Side-chain substitutions in a minibinder for CTP synthase

The target was CTP synthase from Bacillota, represented by this sequence: MPNYDRKEHLKTIHASRKALTYKKVDEAVKRLIRANESINFNSVASEAGVAKATLYNHPELRERVETLRQKQAHTPTAKQVKRDMNDANKAALIETLKRKVKKLESENKDLREQIKVAYAQIYEKT

The starting design was a 90-residue minibinder: SDEFARAVADEFIELGAARPDIPQDELRRFVLYYLQAMTLEELRQLRDILSGIMYMLAIDDPNIDGIIFRAFLGDARNIVIEEIERRENQ

Predicted starting complex, target first:
């Protein structure tokens, strides 16, 4: 079997994907500007055809979107975005909501199973 | 530099976008495949990167699809945390 360097393989794939992502975002931003559309994470992600989380994972892209949004707003000395690193309450909320989603998914699965059993019982009686 | 950890985070994001309903055992195998190539410092970077992305999603995407995607990332991050703890206890 050929030797396989997992880390080098991943770096190669990532370099290609990163270049494509940056190109897609650059073109999307240009299109939005030319169309006089609002620039934000939702519009850029949608126009570029990338996940919004991808924008967050690339600081250069994230800062570019934030800067352009602020320029369009004309009133922005926004310090509010900088407080996220120290907001333990927001992290705790995220974890609580995640657990609630998992619980609801489990309950949905259980309810679907109960419905199957109920239909089987109805069929047997009729 | 956190470049490799961000590359792995991109792979997790791509999986979640393509298969948000992936079974948990399959998710674990996928995640561990990447973690085997990472140092302890890179695992800590990945944990922090995922936390930051999840935070940004909570601010900008409060709807159910955003909650589901954050839950996916949270499940991946928990596997990373488990691996960090495993290595720290060796």
């Amino acid at each position: 079997m050929p030797n396989y360097d997992r880390k080098e393989h991943l770096k190669t794939i990532h370099a290609s994907r990163k270049a494509l992502t940056y190109k897609k975002v650059d073109e999307a931003v240009k299109r939005l500007i030319r169309a006089n559309e609002s620039i934000n994470f939702n519009s850029v992600a949608s126009e570029a055809g990338v996940a919004k989380a991808t924008l967050y994972n690339h600081p250069e892209l994230r800062e570019r979107v934030e800067t352009l949004r602020q320029k369009q707003a004309h009133t922005p000395t926004a310090k509010q975005v900088k407080r996220d690193m120290n907001d333990a309450n927001k992290a705790a909320l995220i974890e609580t909501l995640k657990r609630k989603v998992k619980k609801l998914e489990s309950e949905n699965k259980d309810l679907r199973e109960q419905i199957k059993v109920a239909y089987a019982q109805i069929y047997e009686k009729t | 530099s956190d470049e490799f950890a961000r590359a792995v985070a991109d792979e997790f994001i791509e999986l979640g976008a393509a298969r948000p309903d992936i079974p948990q055992d399959e998710l674990r195998r996928f995640v561990l495949y990447y973690l085997q190539a990472m140092t302890l410092e890179e695992l800590r970077q990945l944990r922090d990167i995922l936390s930051g992305i999840m935070y940004m999603l909570a601010i900008d995407d409060p709807n159910i699809d955003g909650i589901i995607f954050r839950a996916f990332l949270g499940d991946a991050r928990n596997i990373v945390i488990e691996e960090i703890e495993r290595r720290e206890n060796q």

Every structure and effect described here came from computation, and none was measured by experiment.

The site had two main parts. One was a target helix bearing Arg6, Lys7, Leu10, Lys11, His14 and Arg17, a largely basic face with a leucine in its middle. The other ran from target Lys52 to Pro59, offering Ala53 and Tyr56 for packing and Asn57 and His58 for hydrogen bonds. Each candidate was made from the running best, initially the starting design, and compared with it.

The first candidate carried Y55K, in the binder's third helix, and was expected to lower affinity sharply. Binder Tyr55 had no steady contact with the target, yet with lysine there the complex could not be modelled reliably. The ring may have supported the binder's own fold, but the contacts offered no explanation.

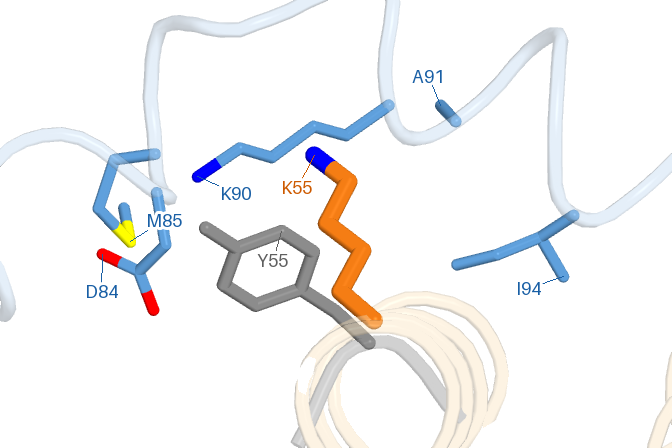
Y55K near target Asp84, Met85 and Ile94, with the old side chain gray, the new one orange and target residues blue. These views use one predicted model apiece and draw its polar contacts as dashes; only those that persist from model to model count as bonds in the text.

Next came D61N, in a binder loop, with I67R, in the fourth helix. Predicted binding went steeply downward. Binder Asp61 had rested against target Lys52, while Ile67 had no regular partner, and the variant found no dependable placement. Added positive charge near a lysine could have been unfavorable, though neither substitution was tested alone.

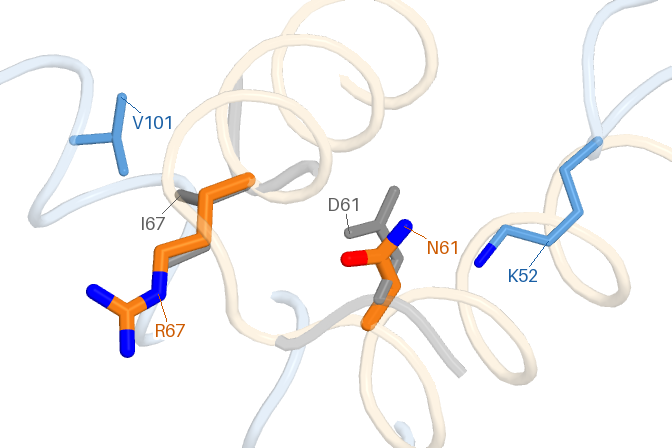
D61N and I67R, with target Lys52 and Val101.

Had the binder taken on R6Q and D60E, the predicted result would have been a large loss of binding. Binder Arg6, in the first helix, had hydrogen-bonded to target Asn57 and touched Pro59, and loop residue Asp60 had hydrogen-bonded to target Tyr56. No trustworthy complex emerged to show which change mattered.

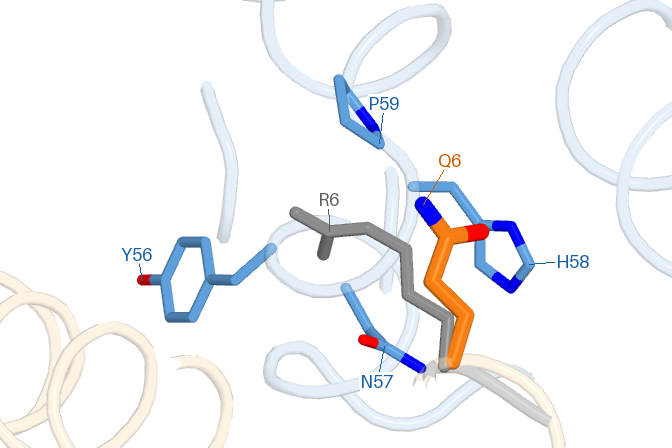
R6Q, with target Tyr56, Asn57, His58 and Pro59.

M56N, in the third helix, was expected to weaken affinity greatly. Binder Met56 had lain against target Tyr56, and with asparagine the binding arrangement became uncertain. A short polar amide was probably a poor replacement for methionine beside an aromatic ring.

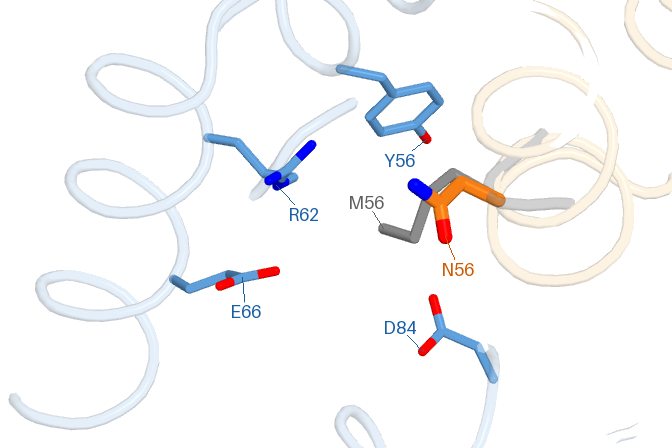
M56N, with target Tyr56, Arg62 and Glu66.

For F69I, in the fourth helix, predicted binding moved in neither direction. Binder Phe69 had touched target Ala53, and isoleucine gave up that contact, while the binder shifted and its Met56 reached target Arg62. The ring seemed dispensable, or the new contact made up for it. The starting design remained the running best.

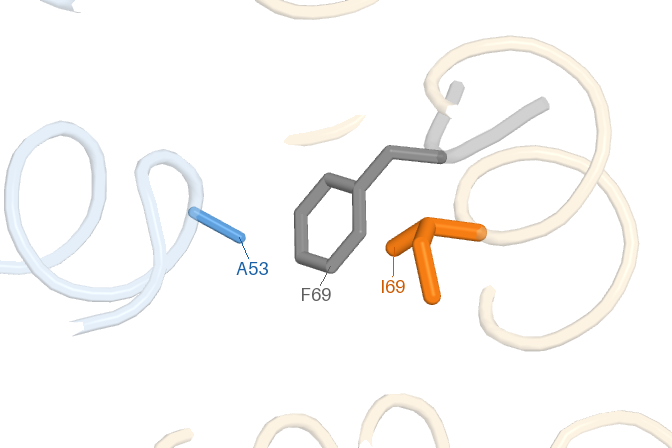
F69I, with target Ala53.

With Q24M and Y34F, both in the second helix, the modelled result was essentially no change in binding. Binder position 24 had no lasting target contact before or after. Phenylalanine at 34 met target Leu10 as tyrosine had, despite a shift in the binder's placement, suggesting that the hydroxyl contributed little.

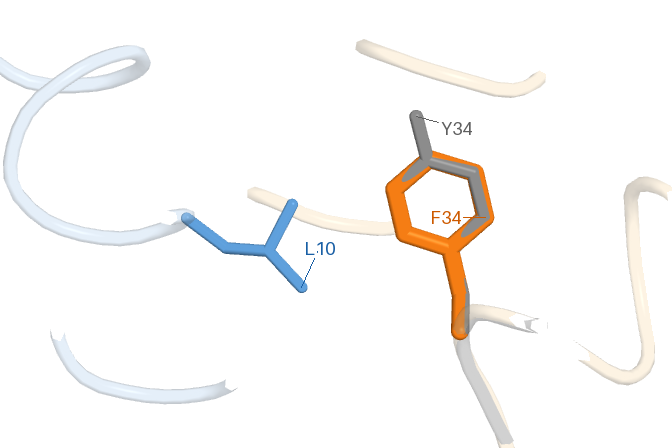
Y34F, with target Leu10.

A7L in the first helix, together with M56F in the third, was expected to leave affinity intact. Binder Leu7 kept alanine's contact with target His14 and added Lys11, and Phe56 stayed against target Tyr56. As the binder moved, its Arg6 gained packing against target Asn57, but its Ile53 lost touch with Tyr56. Gains and losses may have cancelled.

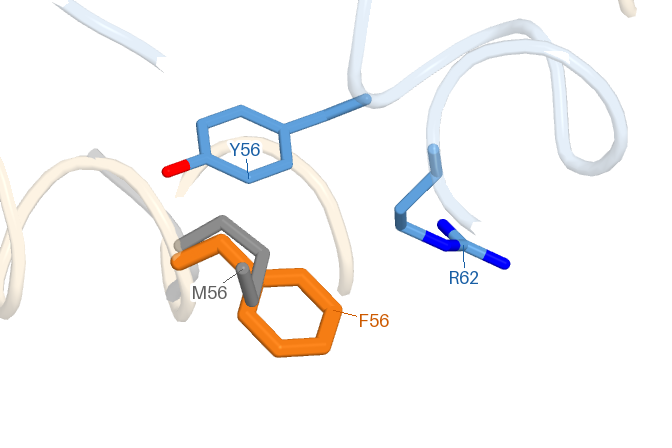
M56F, with target Tyr56 and Arg62.

For E11D, in the first helix, the computed direction of binding was sharply downward. Binder Glu11 had formed a salt bridge with target Arg17, and the aspartate variant could not be placed with confidence. Aspartate keeps the charge but is one methylene shorter, so reach appeared to matter.

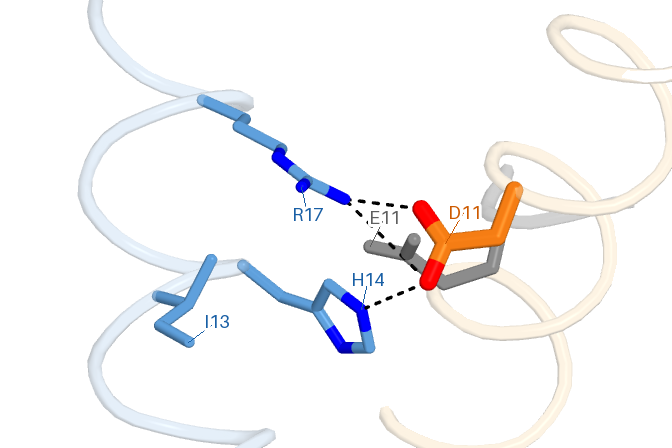
E11D, with target Ile13, His14 and Arg17.

Had the third helix carried Y55E, a severe loss of binding would have been expected. There was no steady target contact at binder Tyr55 to lose, but glutamate left the complex unresolved. Both charges had now fared badly here, which hinted at a structural need for an uncharged or aromatic residue.

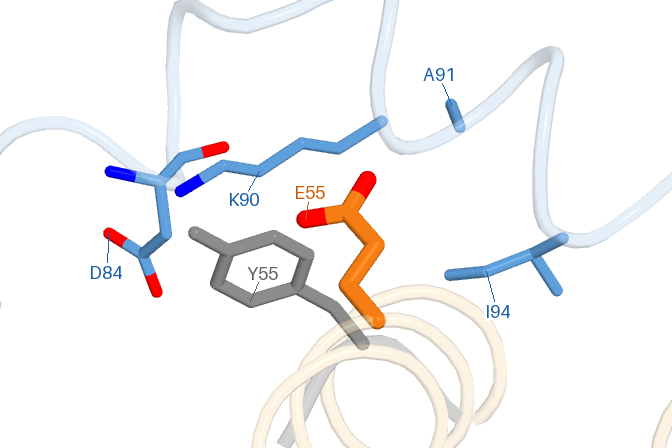
Y55E, with target Asp84, Lys90, Ala91 and Ile94.

A37F, in the second helix, was expected to raise affinity. Binder Ala37 had touched only target Arg6. Phenylalanine spread across Arg6, Lys7 and Leu10, with a backbone hydrogen bond to Lys7. The binder shifted, and its Tyr33 and Gln36 let go of target Arg6. Covering the leucine and the hydrocarbon stems of the basic residues apparently outweighed those losses. This candidate became the running best, and Phe37 was carried forward.

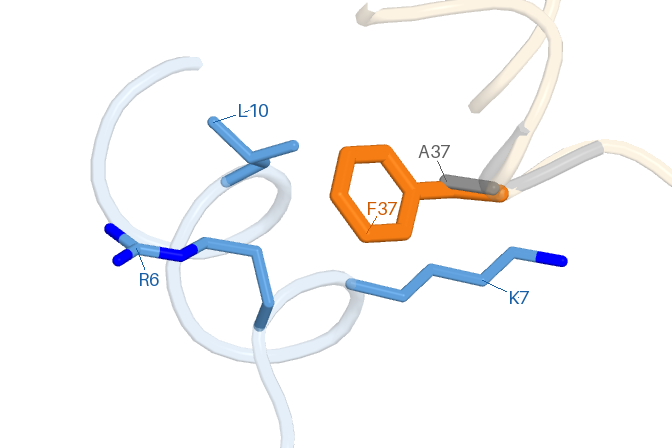
A37F, with target Arg6, Lys7 and Leu10.

Then came A7F, in the first helix, and predicted binding fell a long way. Binder Ala7 had sat against target His14. Phenylalanine touched both His14 and Leu10, but binder Asp10 lost its packing on His14. Since leucine had been tolerated in an earlier pair, the rigid ring may have crowded a spot that could accept moderate bulk.

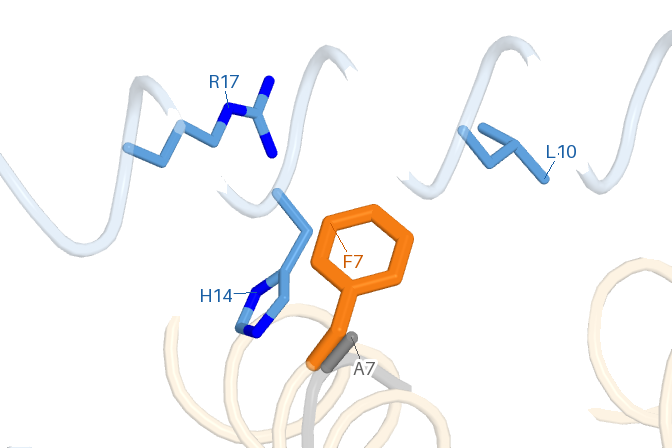
A7F, with target Leu10, His14 and Arg17.

With E42R in the third helix and F69L in the fourth, the predicted result was a loss of binding. Binder Glu42 had formed a salt bridge with target Lys7, whereas arginine found no partner, and Leu69 only grazed target Ala53. In the shifted complex, target His14 gained a hydrogen bond from binder Glu11 and lost the packing of Asp10. The earlier tolerance of F69I made the charge reversal the likelier cause, without isolating it.

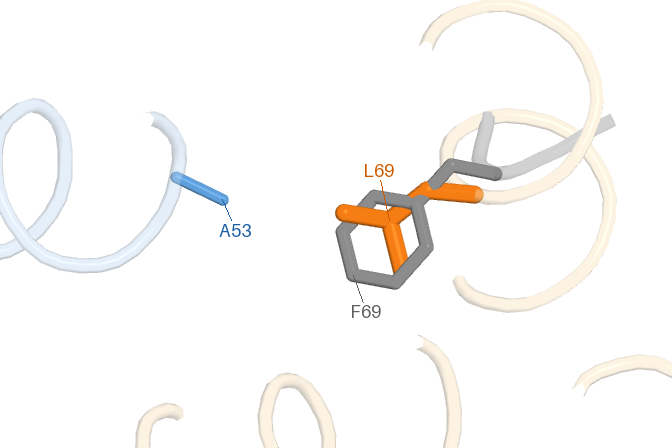
F69L, with target Ala53.

R6E, in the first helix, was expected to leave affinity about where it was. Glutamate kept a backbone hydrogen bond to target Asn57 but dropped arginine's other bonds to it and the contact with Pro59. In exchange it formed a salt bridge with target Lys18 and leaned on His58, seemingly an even trade. The running best kept Arg6.

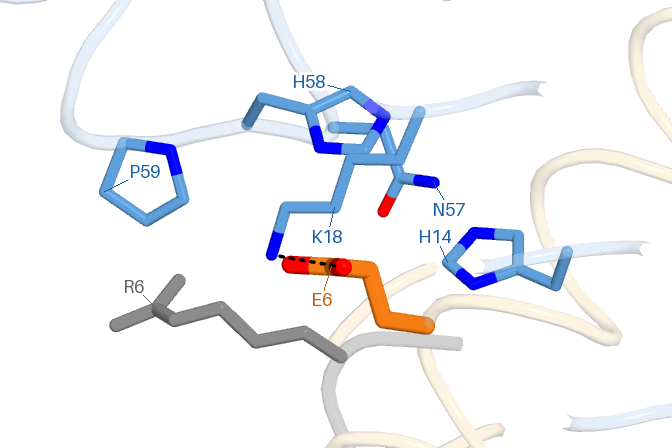
R6E, with target Lys18, Asn57, His58 and Pro59.

For I53Y, in the third helix, modelled binding dropped steeply. Binder Ile53 had nestled among target Ala53, Tyr56 and Asn57, and tyrosine yielded no convincing complex. Its long ring was probably too large for that space.

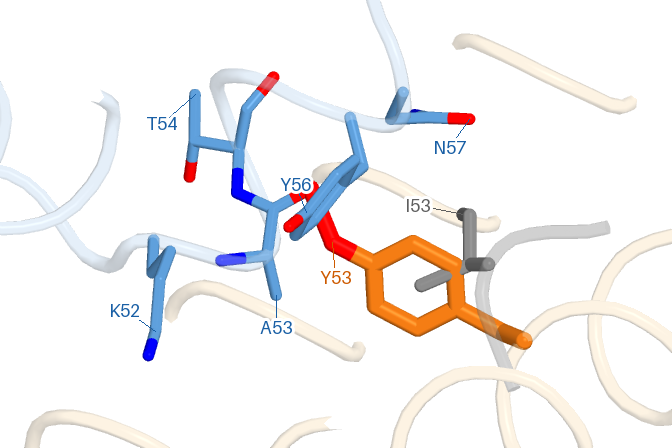
I53Y, with target Ala53, Tyr56 and Asn57.

Had the binder taken on I53K instead, the predicted result would have been much weaker binding. Isoleucine's packing against target Ala53, Tyr56 and Asn57 again gave way to an uncertain arrangement. Burying a charge is costly, and the two variants together suggested a need for a compact, nonpolar side chain.

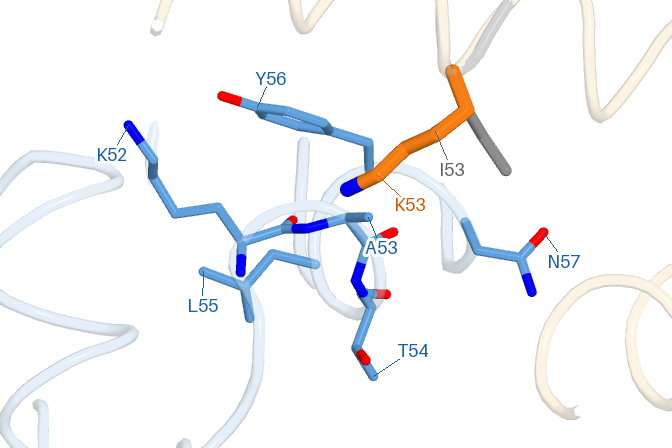
I53K, with target Lys52, Ala53, Tyr56 and Asn57.

G66D and D75R, both in the fourth helix, were expected to increase affinity. Binder Gly66 had made no steady contact, but aspartate lay against target Lys52 and formed a salt bridge, while position 75 stayed out of the interface. In the binder's loop, Asp61 gave up its own salt bridge to Lys52 and gained a backbone hydrogen bond to target Asn42. Binder Asp60 added a backbone hydrogen bond to Lys52 and a salt bridge with target Arg69. Farther off, binder Phe37 lost its packing on target Lys7.

The new polar network made Asp66 the more plausible contributor, although the substitutions were never separated. Both were carried forward in the new running best.

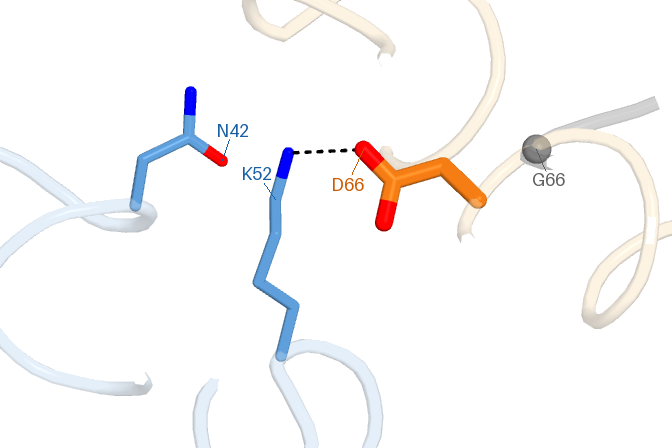
G66D, with target Asn42 and Lys52.

For A7V with I13V, both in the first helix, predicted binding held level. Binder Val7 touched target His14 as alanine had. Binder Val13 kept isoleucine's contact with target Ala53 and exchanged Asn57 for Thr54, while binder Glu14 came against target Arg17. Modest aliphatic changes seemed acceptable, but neither was kept.

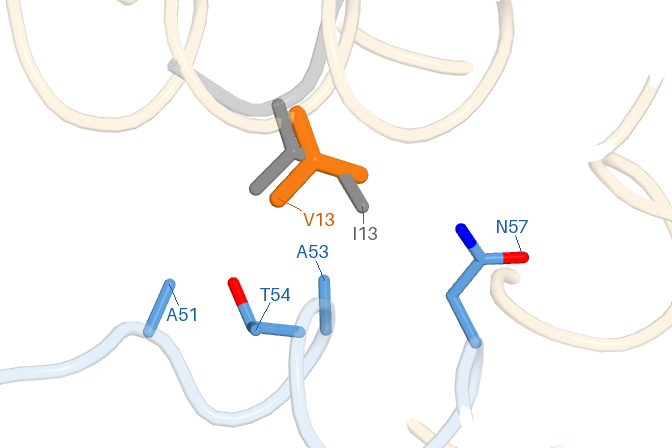
I13V, with target Ala51, Ala53, Thr54 and Asn57.

With D60N in the loop, the computed result was no real change in binding. Binder Asp60 had engaged target Phe41, Lys52, Tyr56 and Arg69, and asparagine retained only the packing on Phe41. Binder Met56 also reached Phe41, but Asp61 lost its hydrogen bonds to target Asn42, and Asp66 its packing on Lys52. The contacts did not explain why so much could go at so little cost.

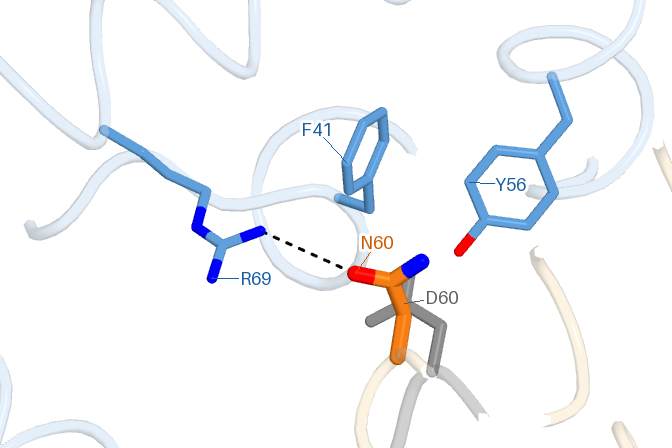
D60N, with target Phe41, Tyr56 and Arg69.

Y34L, in the second helix, was expected to preserve affinity. Leucine lay against target Leu10 just as binder Tyr34 had. Taken with the earlier phenylalanine, this suggested that a nonpolar surface sufficed there, aromatic or not. The running best stayed as it was.

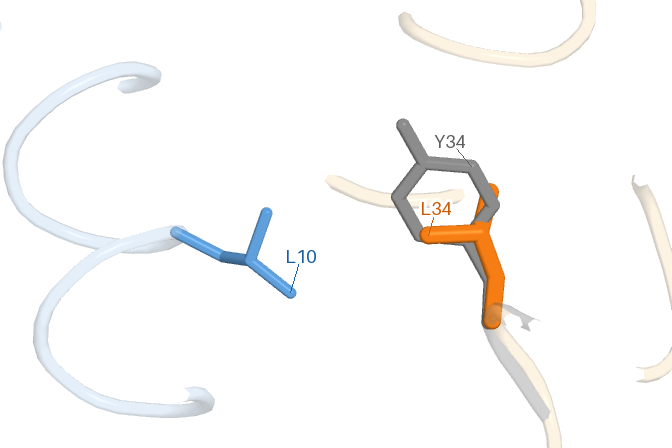
Y34L, with target Leu10.

The best design overall carried A37F, G66D and D75R. It was predicted to bind far better than the starting design, with a confidently modelled interface.

Its sequence was: SDEFARAVADEFIELGAARPDIPQDELRRFVLYYLQFMTLEELRQLRDILSGIMYMLAIDDPNIDDIIFRAFLGRARNIVIEEIERRENQ

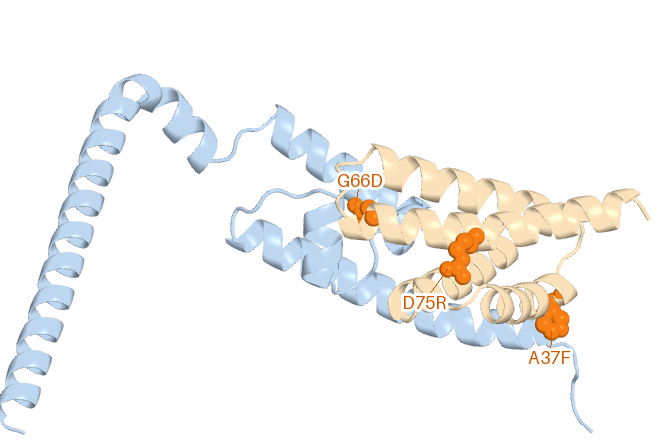
The whole final complex, with the target pale blue, the binder pale orange and the side chains from A37F, G66D and D75R as orange spheres.

So what did this target want from a binder? Along its basic helix, the predictions favored nonpolar cover flanked by acids. Binder Phe4, Phe37 and a hydrophobic residue at 34 gathered around target Leu10, while binder Glu42 paired with target Lys7 and a full-length Glu11 reached target Arg17. Binder Asp10, which like Phe4 was never varied, hydrogen-bonded to target His14, Asn57 and His58.

Around target Ala53 and Tyr56, the predictions favored a compact hydrophobic residue at binder position 53 and a nonpolar one at 56, with Ile13 and Leu57 alongside. They also favored the design that set binder Asp66 against target Lys52, with Arg75 present too. Binder positions 6, 60 and 69 each accepted some change, though R6Q with D60E, and F69L with E42R, fared poorly as pairs.

The predictions argued against an aromatic ring at binder position 7, a shorter acid at 11, tyrosine or lysine at 53, a small polar residue at 56, the pairing of D61N with I67R and, less certainly, a positive charge at 42. They also disfavored either charge in place of binder Tyr55, even though that residue made no steady contact with the target.